Q: The target is bacterial phosphoheptose isomerase: MDYTKEIEIYFDRLKSTIDLIDKEALNTLMNVMDCARKRGSHIFVMGNGGSSATASHYVCDFNKGVSLNQEKKFRLICLNDNIPSLMAYANDLSFEDIFVGQLKNFLQKDDVILGISGSGNSKNVLKAIEYANEHGGITVGLTGYDGGKLRKMVHYSVHVPINDMQITEDLHMVLDHCMMKILCTHNSCC

The starting minibinder is: SKELERRTKELLEEAIAVMEEVSDEKMDELLERAEAILKAGKFTLEVTYEIIPIVADAIDVVLNDEEIGRQFIAIEVELYKVAQRMEKEERAQ

Structure prediction before any mutation:
Amino acid sequence: MDYTKEIEIYFDRLKSTIDLIDKEALNTLMNVMDCARKRGSHIFVMGNGGSSATASHYVCDFNKGVSLNQEKKFRLICLNDNIPSLMAYANDLSFEDIFVGQLKNFLQKDDVILGISGSGNSKNVLKAIEYANEHGGITVGLTGYDGGKLRKMVHYSVHVPINDMQITEDLHMVLDHCMMKILCTHNSCC
Amino acid sequence: SKELERRTKELLEEAIAVMEEVSDEKMDELLERAEAILKAGKFTLEVTYEIIPIVADAIDVVLNDEEIGRQFIAIEVELYKVAQRMEKEERAQ
């Protein structure tokens, strides 16, 4: 089977989409995150499916990668990482409650809440962001497609403007590595 | 703005022209949806976001045809550029 033409189409869409990402929005997000580090605030991250892995990967890259040789370290917490908690909230309450339930234990004023949703319409992410907005959190959304409800609800948004879930997820990981690489350059940590 | 709405219309017309070159049942369904939008005659930000999924689905129909696929990709990119500009204008008001 020769997939070469299909591979080329995928990469062409990916390349074109990269050029459409708002670099000013990304710069703002980087500063929001770095200010949270300096302030000692937590940054909560969450997502569904592949975005749960993306959220967990962000934790590694910021908490260890950027922070290794810094006095004030990033304090990311991925709300997907404690499987028993996810299962307890999903079983005893609902799947919509798996993130917000945990935020009720941990969220403090000026903590950052970063929701990752390709469609922008994942109900569990939206419910967590809504709670954070009501309780003094600083909210961030990473989206694709038209950005959905999430893009309109958050204080800060980085939108991947493509109607494709895989390219959306690719670029959400590209944002992680882009931010990590640049911040490491300033901190001599890589 | 009226300029951005004209651009949305032009991009939809380009998409329709490319869709008409493809003999496929799914493409025929997409073409019908695109023609209905064109006939309705409104090319707002909301309508621009209604067109984008149609073009995205058309790319999936023609994955084996690089030349036609790239035409749809170019249209998709331009539609998102128009949407971004329309969004910026609405925020400035």

Where do they meet?

A: Binder helices 3 and 4 face a helical stretch of the target from Lys5 to Leu20, plus a patch including Tyr145, Asp146, Arg151 and His159 to Asn163. All structures and outcomes here are predictions, with no measurements behind them.

Q: What happens with binder substitutions tyrosine 49 to histidine, valine 77 to alanine and glutamate 87 to alanine?

A: The design ranks far lower than the start. The original residues contact target Asp146, Leu20 and Arg151, but the variant has no reliable pose to show which loss matters.

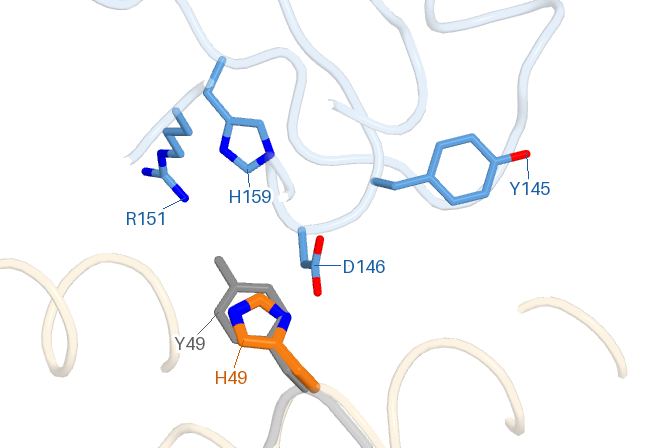
Tyrosine 49 to histidine, with the old side chain gray, the new orange, and target residues including Asp146 and Arg151 blue. In every panel, a dashed line is a polar contact in that particular model; the discussion ignores those that don't recur across predictions.

Q: And asparagine 64 to serine with glutamate 87 to glutamine?

A: Predicted affinity decreases. Loop position 64 only grazes the target either way. Gln87 trades a salt bridge to target Arg151 for a marginal contact, the likelier cause.

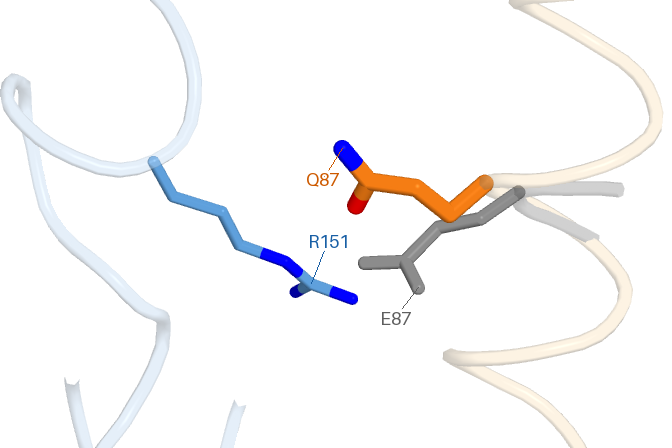
Glutamate 87 to glutamine beside target Arg151.

Q: Isoleucine 59 to valine with glutamate 87 to lysine?

A: A large predicted loss, with no dependable pose. Valine shortens a side chain resting on target Arg13, and lysine may repel target Arg151.

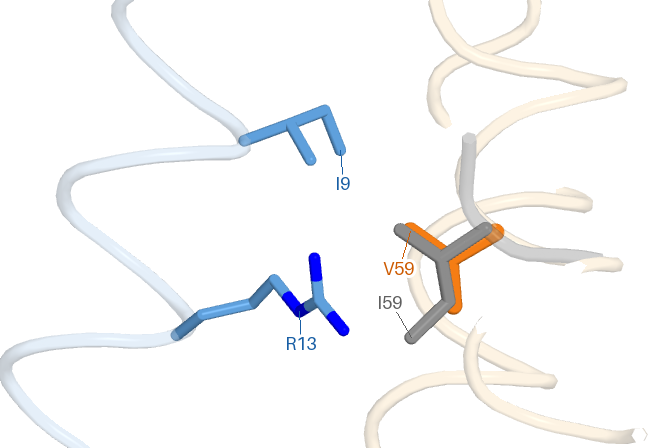
Isoleucine 59 to valine near target Ile9 and Arg13.

Q: What about alanine 56 to leucine with tyrosine 80 to tryptophan?

A: That ranks far lower. Ala56 skims target Arg13 and Asn163, while Tyr80 lies against target Pro161 and Ile162. Crowding is possible, but the variant's placement is too uncertain to blame either substitution.

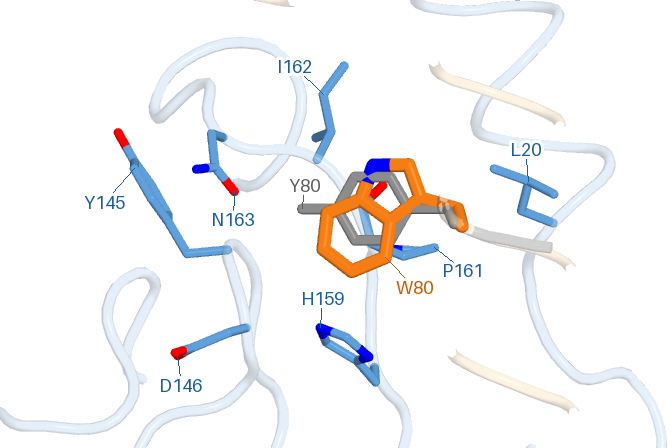
Tyrosine 80 to tryptophan among target Tyr145, Pro161 and Ile162.

Q: Isoleucine 59 to leucine with leucine 63 to alanine?

A: This ranks higher and becomes the running best. Leu59 still rests on target Arg13, while loop residue 63 goes from packing against target Glu6 to merely brushing it. These contacts do not explain the gain.

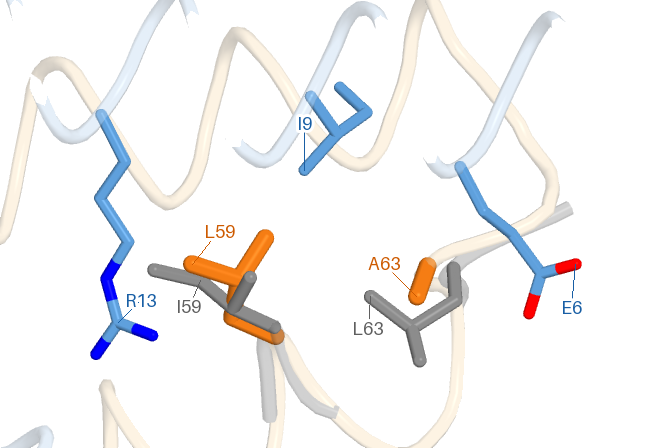
Leucine 63 to alanine and isoleucine 59 to leucine near target Glu6, Ile9 and Arg13.

Q: Glutamate 66 to arginine with isoleucine 73 to threonine?

A: The pair is predicted to be strongly deleterious. Arg66 forms salt bridges with target Glu8 and Asp12, but binder Arg70 loses its bridge to Glu8, and the smaller, polar Thr73 loses target Ile9. The new charge pairs apparently cannot compensate.

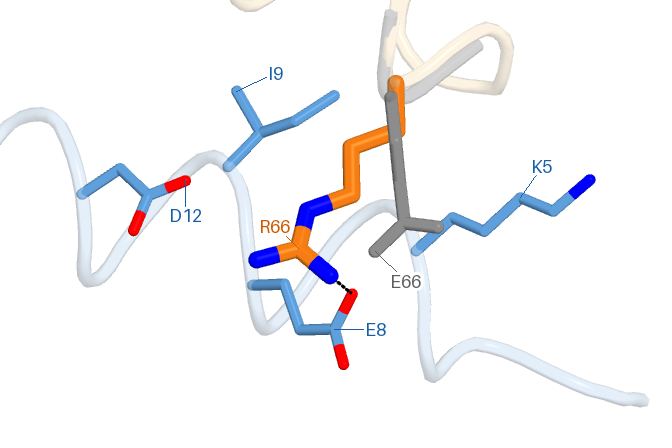
Glutamate 66 to arginine near target Lys5, Glu8 and Asp12.

Q: How about leucine 59 to isoleucine, isoleucine 68 to leucine and tyrosine 80 to tryptophan?

A: Predicted affinity increases, and all three carry forward. Position 59 keeps target Arg13, and 68 has no stable contact. Trp80, on helix 4, gives up hydrogen bonds to target Tyr145 and Asn163, but bonds to the Pro161 backbone and extends its packing to Leu20, Tyr145 and His159. The larger ring plausibly fills this pocket better, though its effect is not isolated.

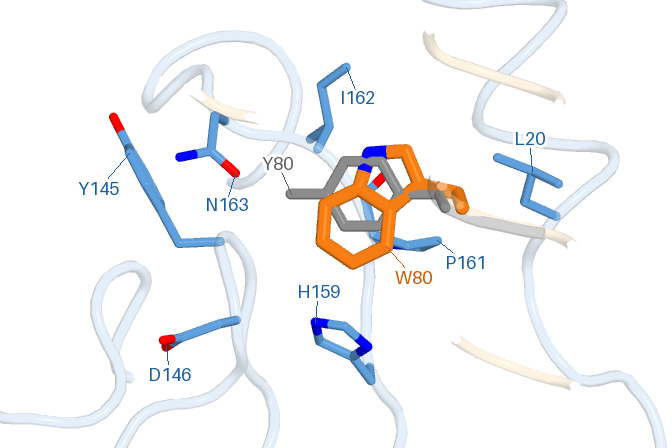
Tyrosine 80 to tryptophan among target Leu20, Tyr145, His159 and Pro161.

Q: Arginine 70 to phenylalanine with tryptophan 80 to alanine?

A: Predicted affinity decreases sharply. Phe70 replaces a salt bridge to target Asp12 with packing against Ile9 and Asp12. Ala80 hardly reaches target Leu20 and Pro161, probably leaving the pocket unfilled.

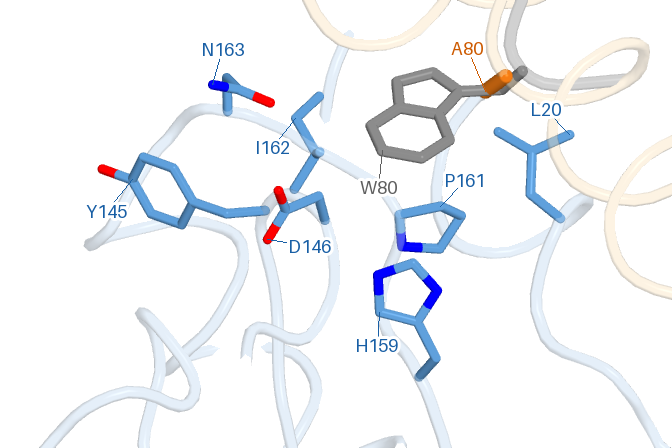
Tryptophan 80 to alanine among target Leu20, Tyr145 and Pro161.

Q: Glutamate 76 to glycine with lysine 81 to arginine?

A: The design ranks far lower and cannot be placed reliably. In the running best, Glu76 pairs with target Arg13 and Lys81 leans on target Leu20. Glycine removes that acid and may also loosen helix 4.

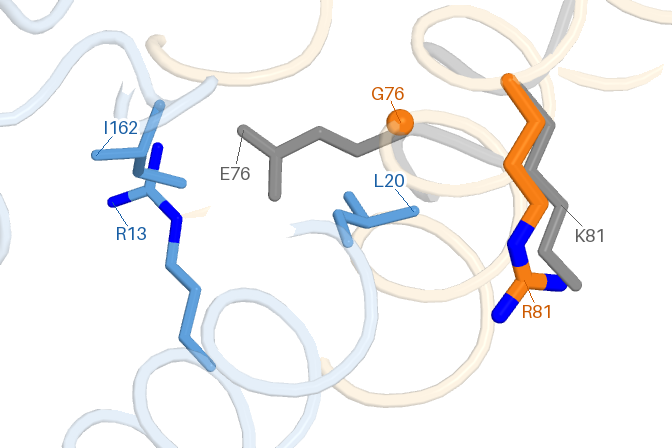
Lysine 81 to arginine and glutamate 76 to glycine, overlaid on the earlier pose, near target Arg13 and Leu20.

Q: What of arginine 70 to phenylalanine with isoleucine 73 to methionine?

A: A predicted loss. The salt bridge to target Asp12 disappears again, Met73 shifts from target Ile9 toward Asp12, and binder Glu66 leaves target Lys5. Either substitution could be responsible.

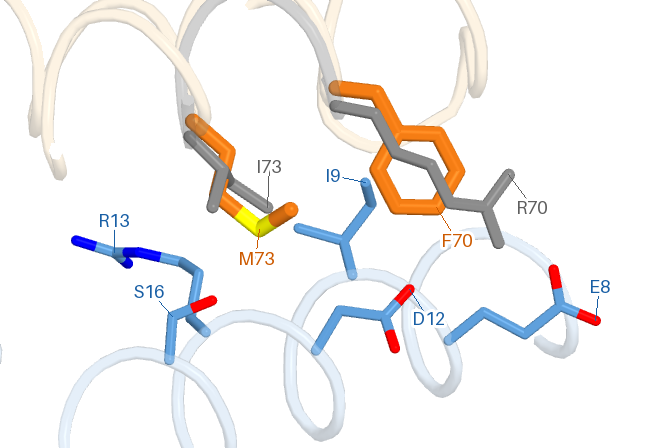
Isoleucine 73 to methionine and arginine 70 to phenylalanine near target Ile9, Asp12 and Arg13.

Q: Serine 23 to proline, leucine 68 to isoleucine and glutamine 84 to asparagine?

A: Together they are predicted to be deleterious. Positions 23 and 68 make no lasting target contact. Gln84 hydrogen-bonds to the backbone of target Leu20, and asparagine, one carbon shorter, seems unable to reach it.

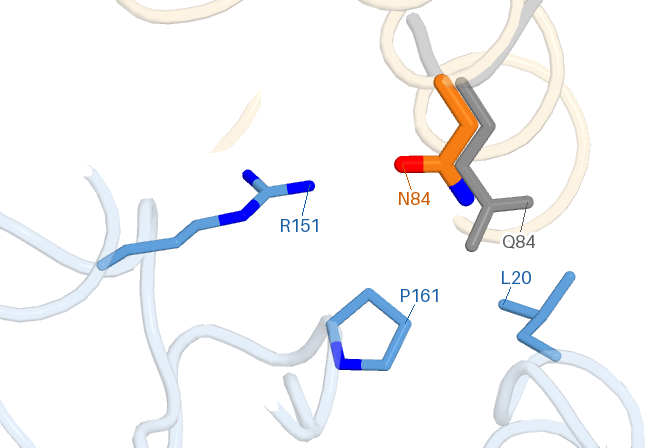
Glutamine 84 to asparagine near target Leu20 and Arg151.

Q: Isoleucine 59 to arginine with valine 77 to leucine?

A: This brings a large predicted loss. Leu77 adds target Ser16 to its Leu20 contact, and the binder gains contacts with target Asn163. However, Arg59 puts positive charge beside target Arg13, and binder Ile73 loses target Ile9, which may outweigh those additions.

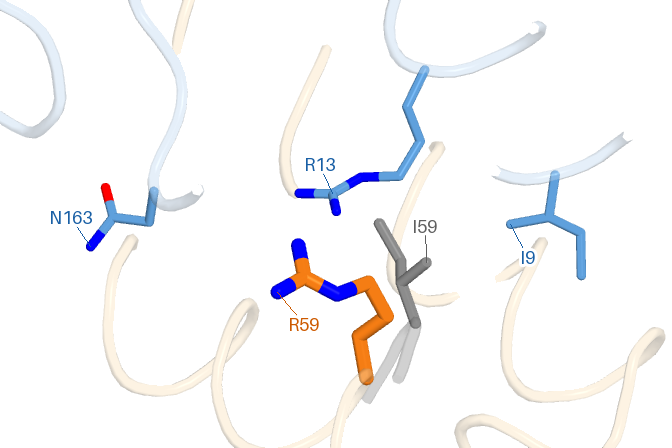
Isoleucine 59 to arginine near target Ile9, Arg13 and Asn163.

Q: Alanine 56 to glutamate with tryptophan 80 to methionine?

A: It ranks far lower, without a trustworthy pose. Methionine lacks the broad ring that occupies the target's Pro161 pocket, and glutamate adds bulk and charge at lightly contacting position 56, but neither explanation is certain.

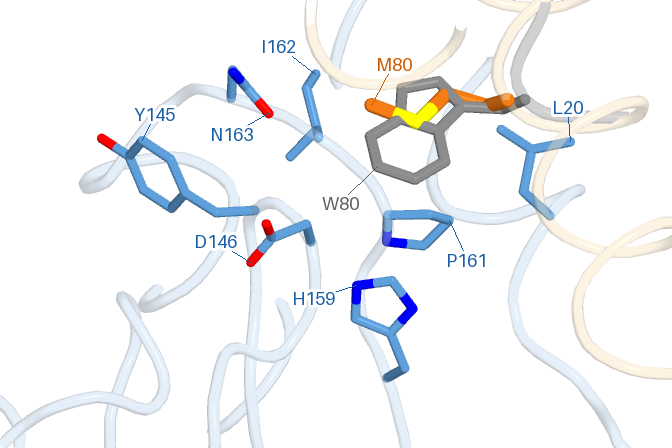
Tryptophan 80 to methionine among target Tyr145, His159 and Pro161.

Q: And glutamate 66 to leucine with glutamate 87 to tyrosine?

A: The pair is predicted to be beneficial, giving a new running best. Leu66 removes a negative charge near target Glu8 and nestles against Lys5, Glu8 and Ile9. Tyr87 swaps the salt bridge with target Arg151 for packing, suggesting that this contact need not be ionic. Binder Ile52 also gains target Asn163. Neither substitution can take sole credit.

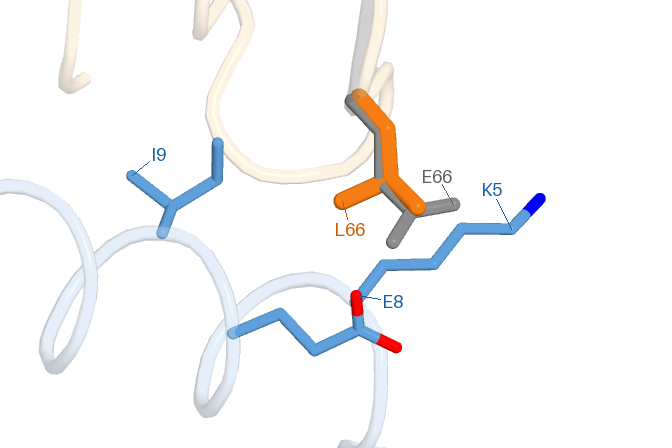
Glutamate 66 to leucine beside target Lys5, Glu8 and Ile9.

Q: Tyrosine 49 to tryptophan with arginine 70 to glutamine?

A: Predicted affinity decreases. Trp49 keeps target Asp146 but loses the hydrogen bond to Arg151. Gln70 offers a hydrogen bond to target Asp12 in place of salt bridges to Glu8 and Asp12, probably a poor exchange. Binder Ile52 also loses its contact.

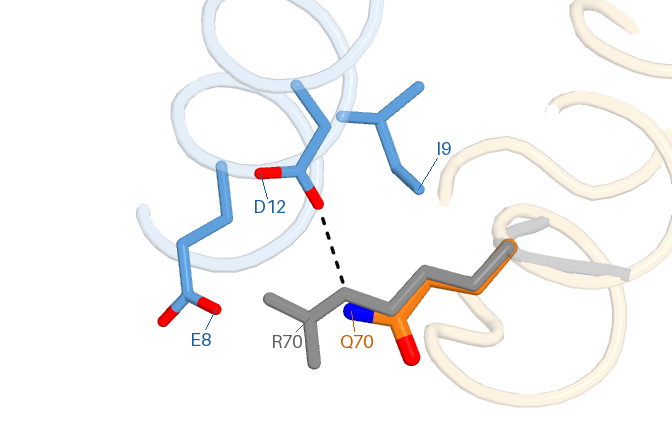
Arginine 70 to glutamine near target Glu8 and Asp12.

Q: Leucine 66 to alanine, isoleucine 73 to valine and lysine 81 to aspartate?

A: That design ranks far lower. Ala66 and Val73 both lose target Ile9, Asp81 scarcely reaches target Leu20, and binder Val77 loses Leu20 too. The shorter side chains appear to uncover both hydrophobic spots.

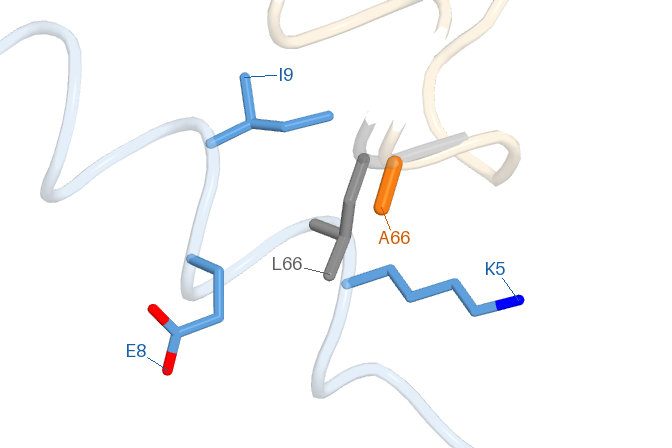
Leucine 66 to alanine beside target Lys5, Glu8 and Ile9.

Q: Lysine 88 to isoleucine with arginine 91 to glutamate?

A: The change is predicted to be roughly neutral and is not kept. The old residues only brush target Asp22 and Lys152, and the new ones make no persistent contact, so little seems at stake.

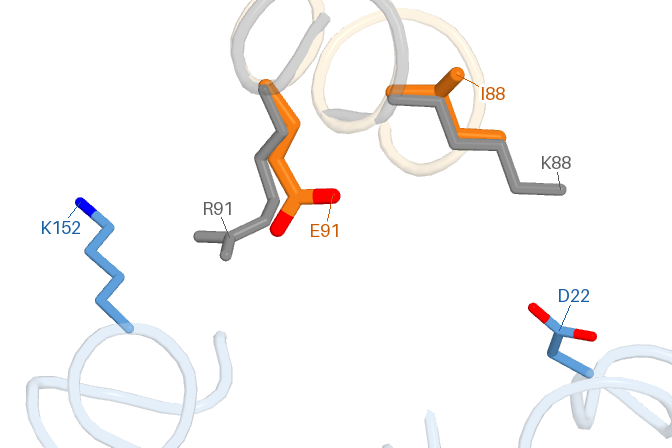
Arginine 91 to glutamate and lysine 88 to isoleucine near target Asp22 and Lys152.

Q: Arginine 33 to glutamate with tyrosine 49 to phenylalanine?

A: Predicted affinity decreases steeply. Phe49 keeps target Asp146 but lacks the hydroxyl for bonding to Arg151. Elsewhere, binder Ala63 gains target Ile9, and binder Asp60 pairs with target Arg13 while nearing the like-charged target Asp164. The missing hydrogen bond may matter, though Glu33, on helix 2 without stable target contact, could act indirectly.

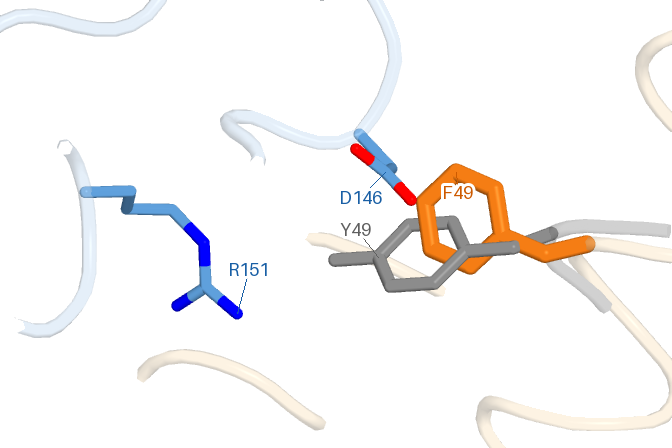
Tyrosine 49 to phenylalanine beside target Asp146 and Arg151.

Q: Which design is best overall?

A: The one carrying leucine 63 to alanine, glutamate 66 to leucine, isoleucine 68 to leucine, tyrosine 80 to tryptophan and glutamate 87 to tyrosine. It ranks far higher than the start, with a confidently predicted interface.

Its sequence is: SKELERRTKELLEEAIAVMEEVSDEKMDELLERAEAILKAGKFTLEVTYEIIPIVADAIDVVANDLELGRQFIAIEVELWKVAQRMYKEERAQ

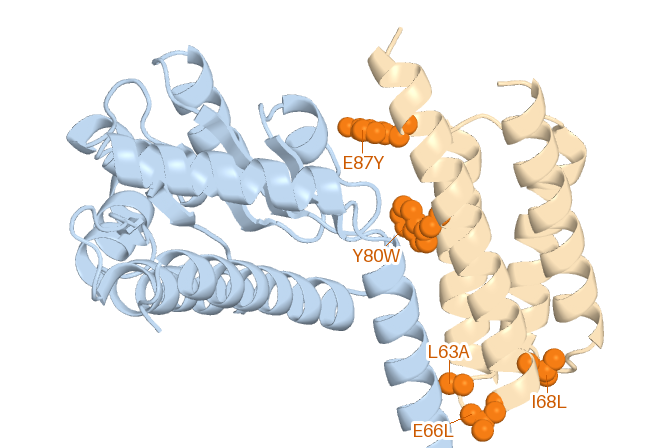
The whole complex, with the target pale blue, the binder pale orange and side chains differing from the start as orange spheres.

Q: What does this target want from a binder?

A: The predictions, all from combined substitutions, favor a hydrophobic face on helix 4: tryptophan at 80 in the target's Pro161 pocket, Leu66 and Ile73 over target Ile9, and Val77 and the long chain of Lys81 over target Leu20. Around it, they favor Arg70 facing target Glu8 and Asp12, Glu76 and an aliphatic residue at 59 beside target Arg13, Gln84 reaching the target's Leu20 backbone, and tyrosines at 49 and 87 engaging target Arg151. They disfavor shrinking the packing residues, losing the hydroxyl at 49 or the charge at 70, glycine at 76, and positive charge beside the target's arginines.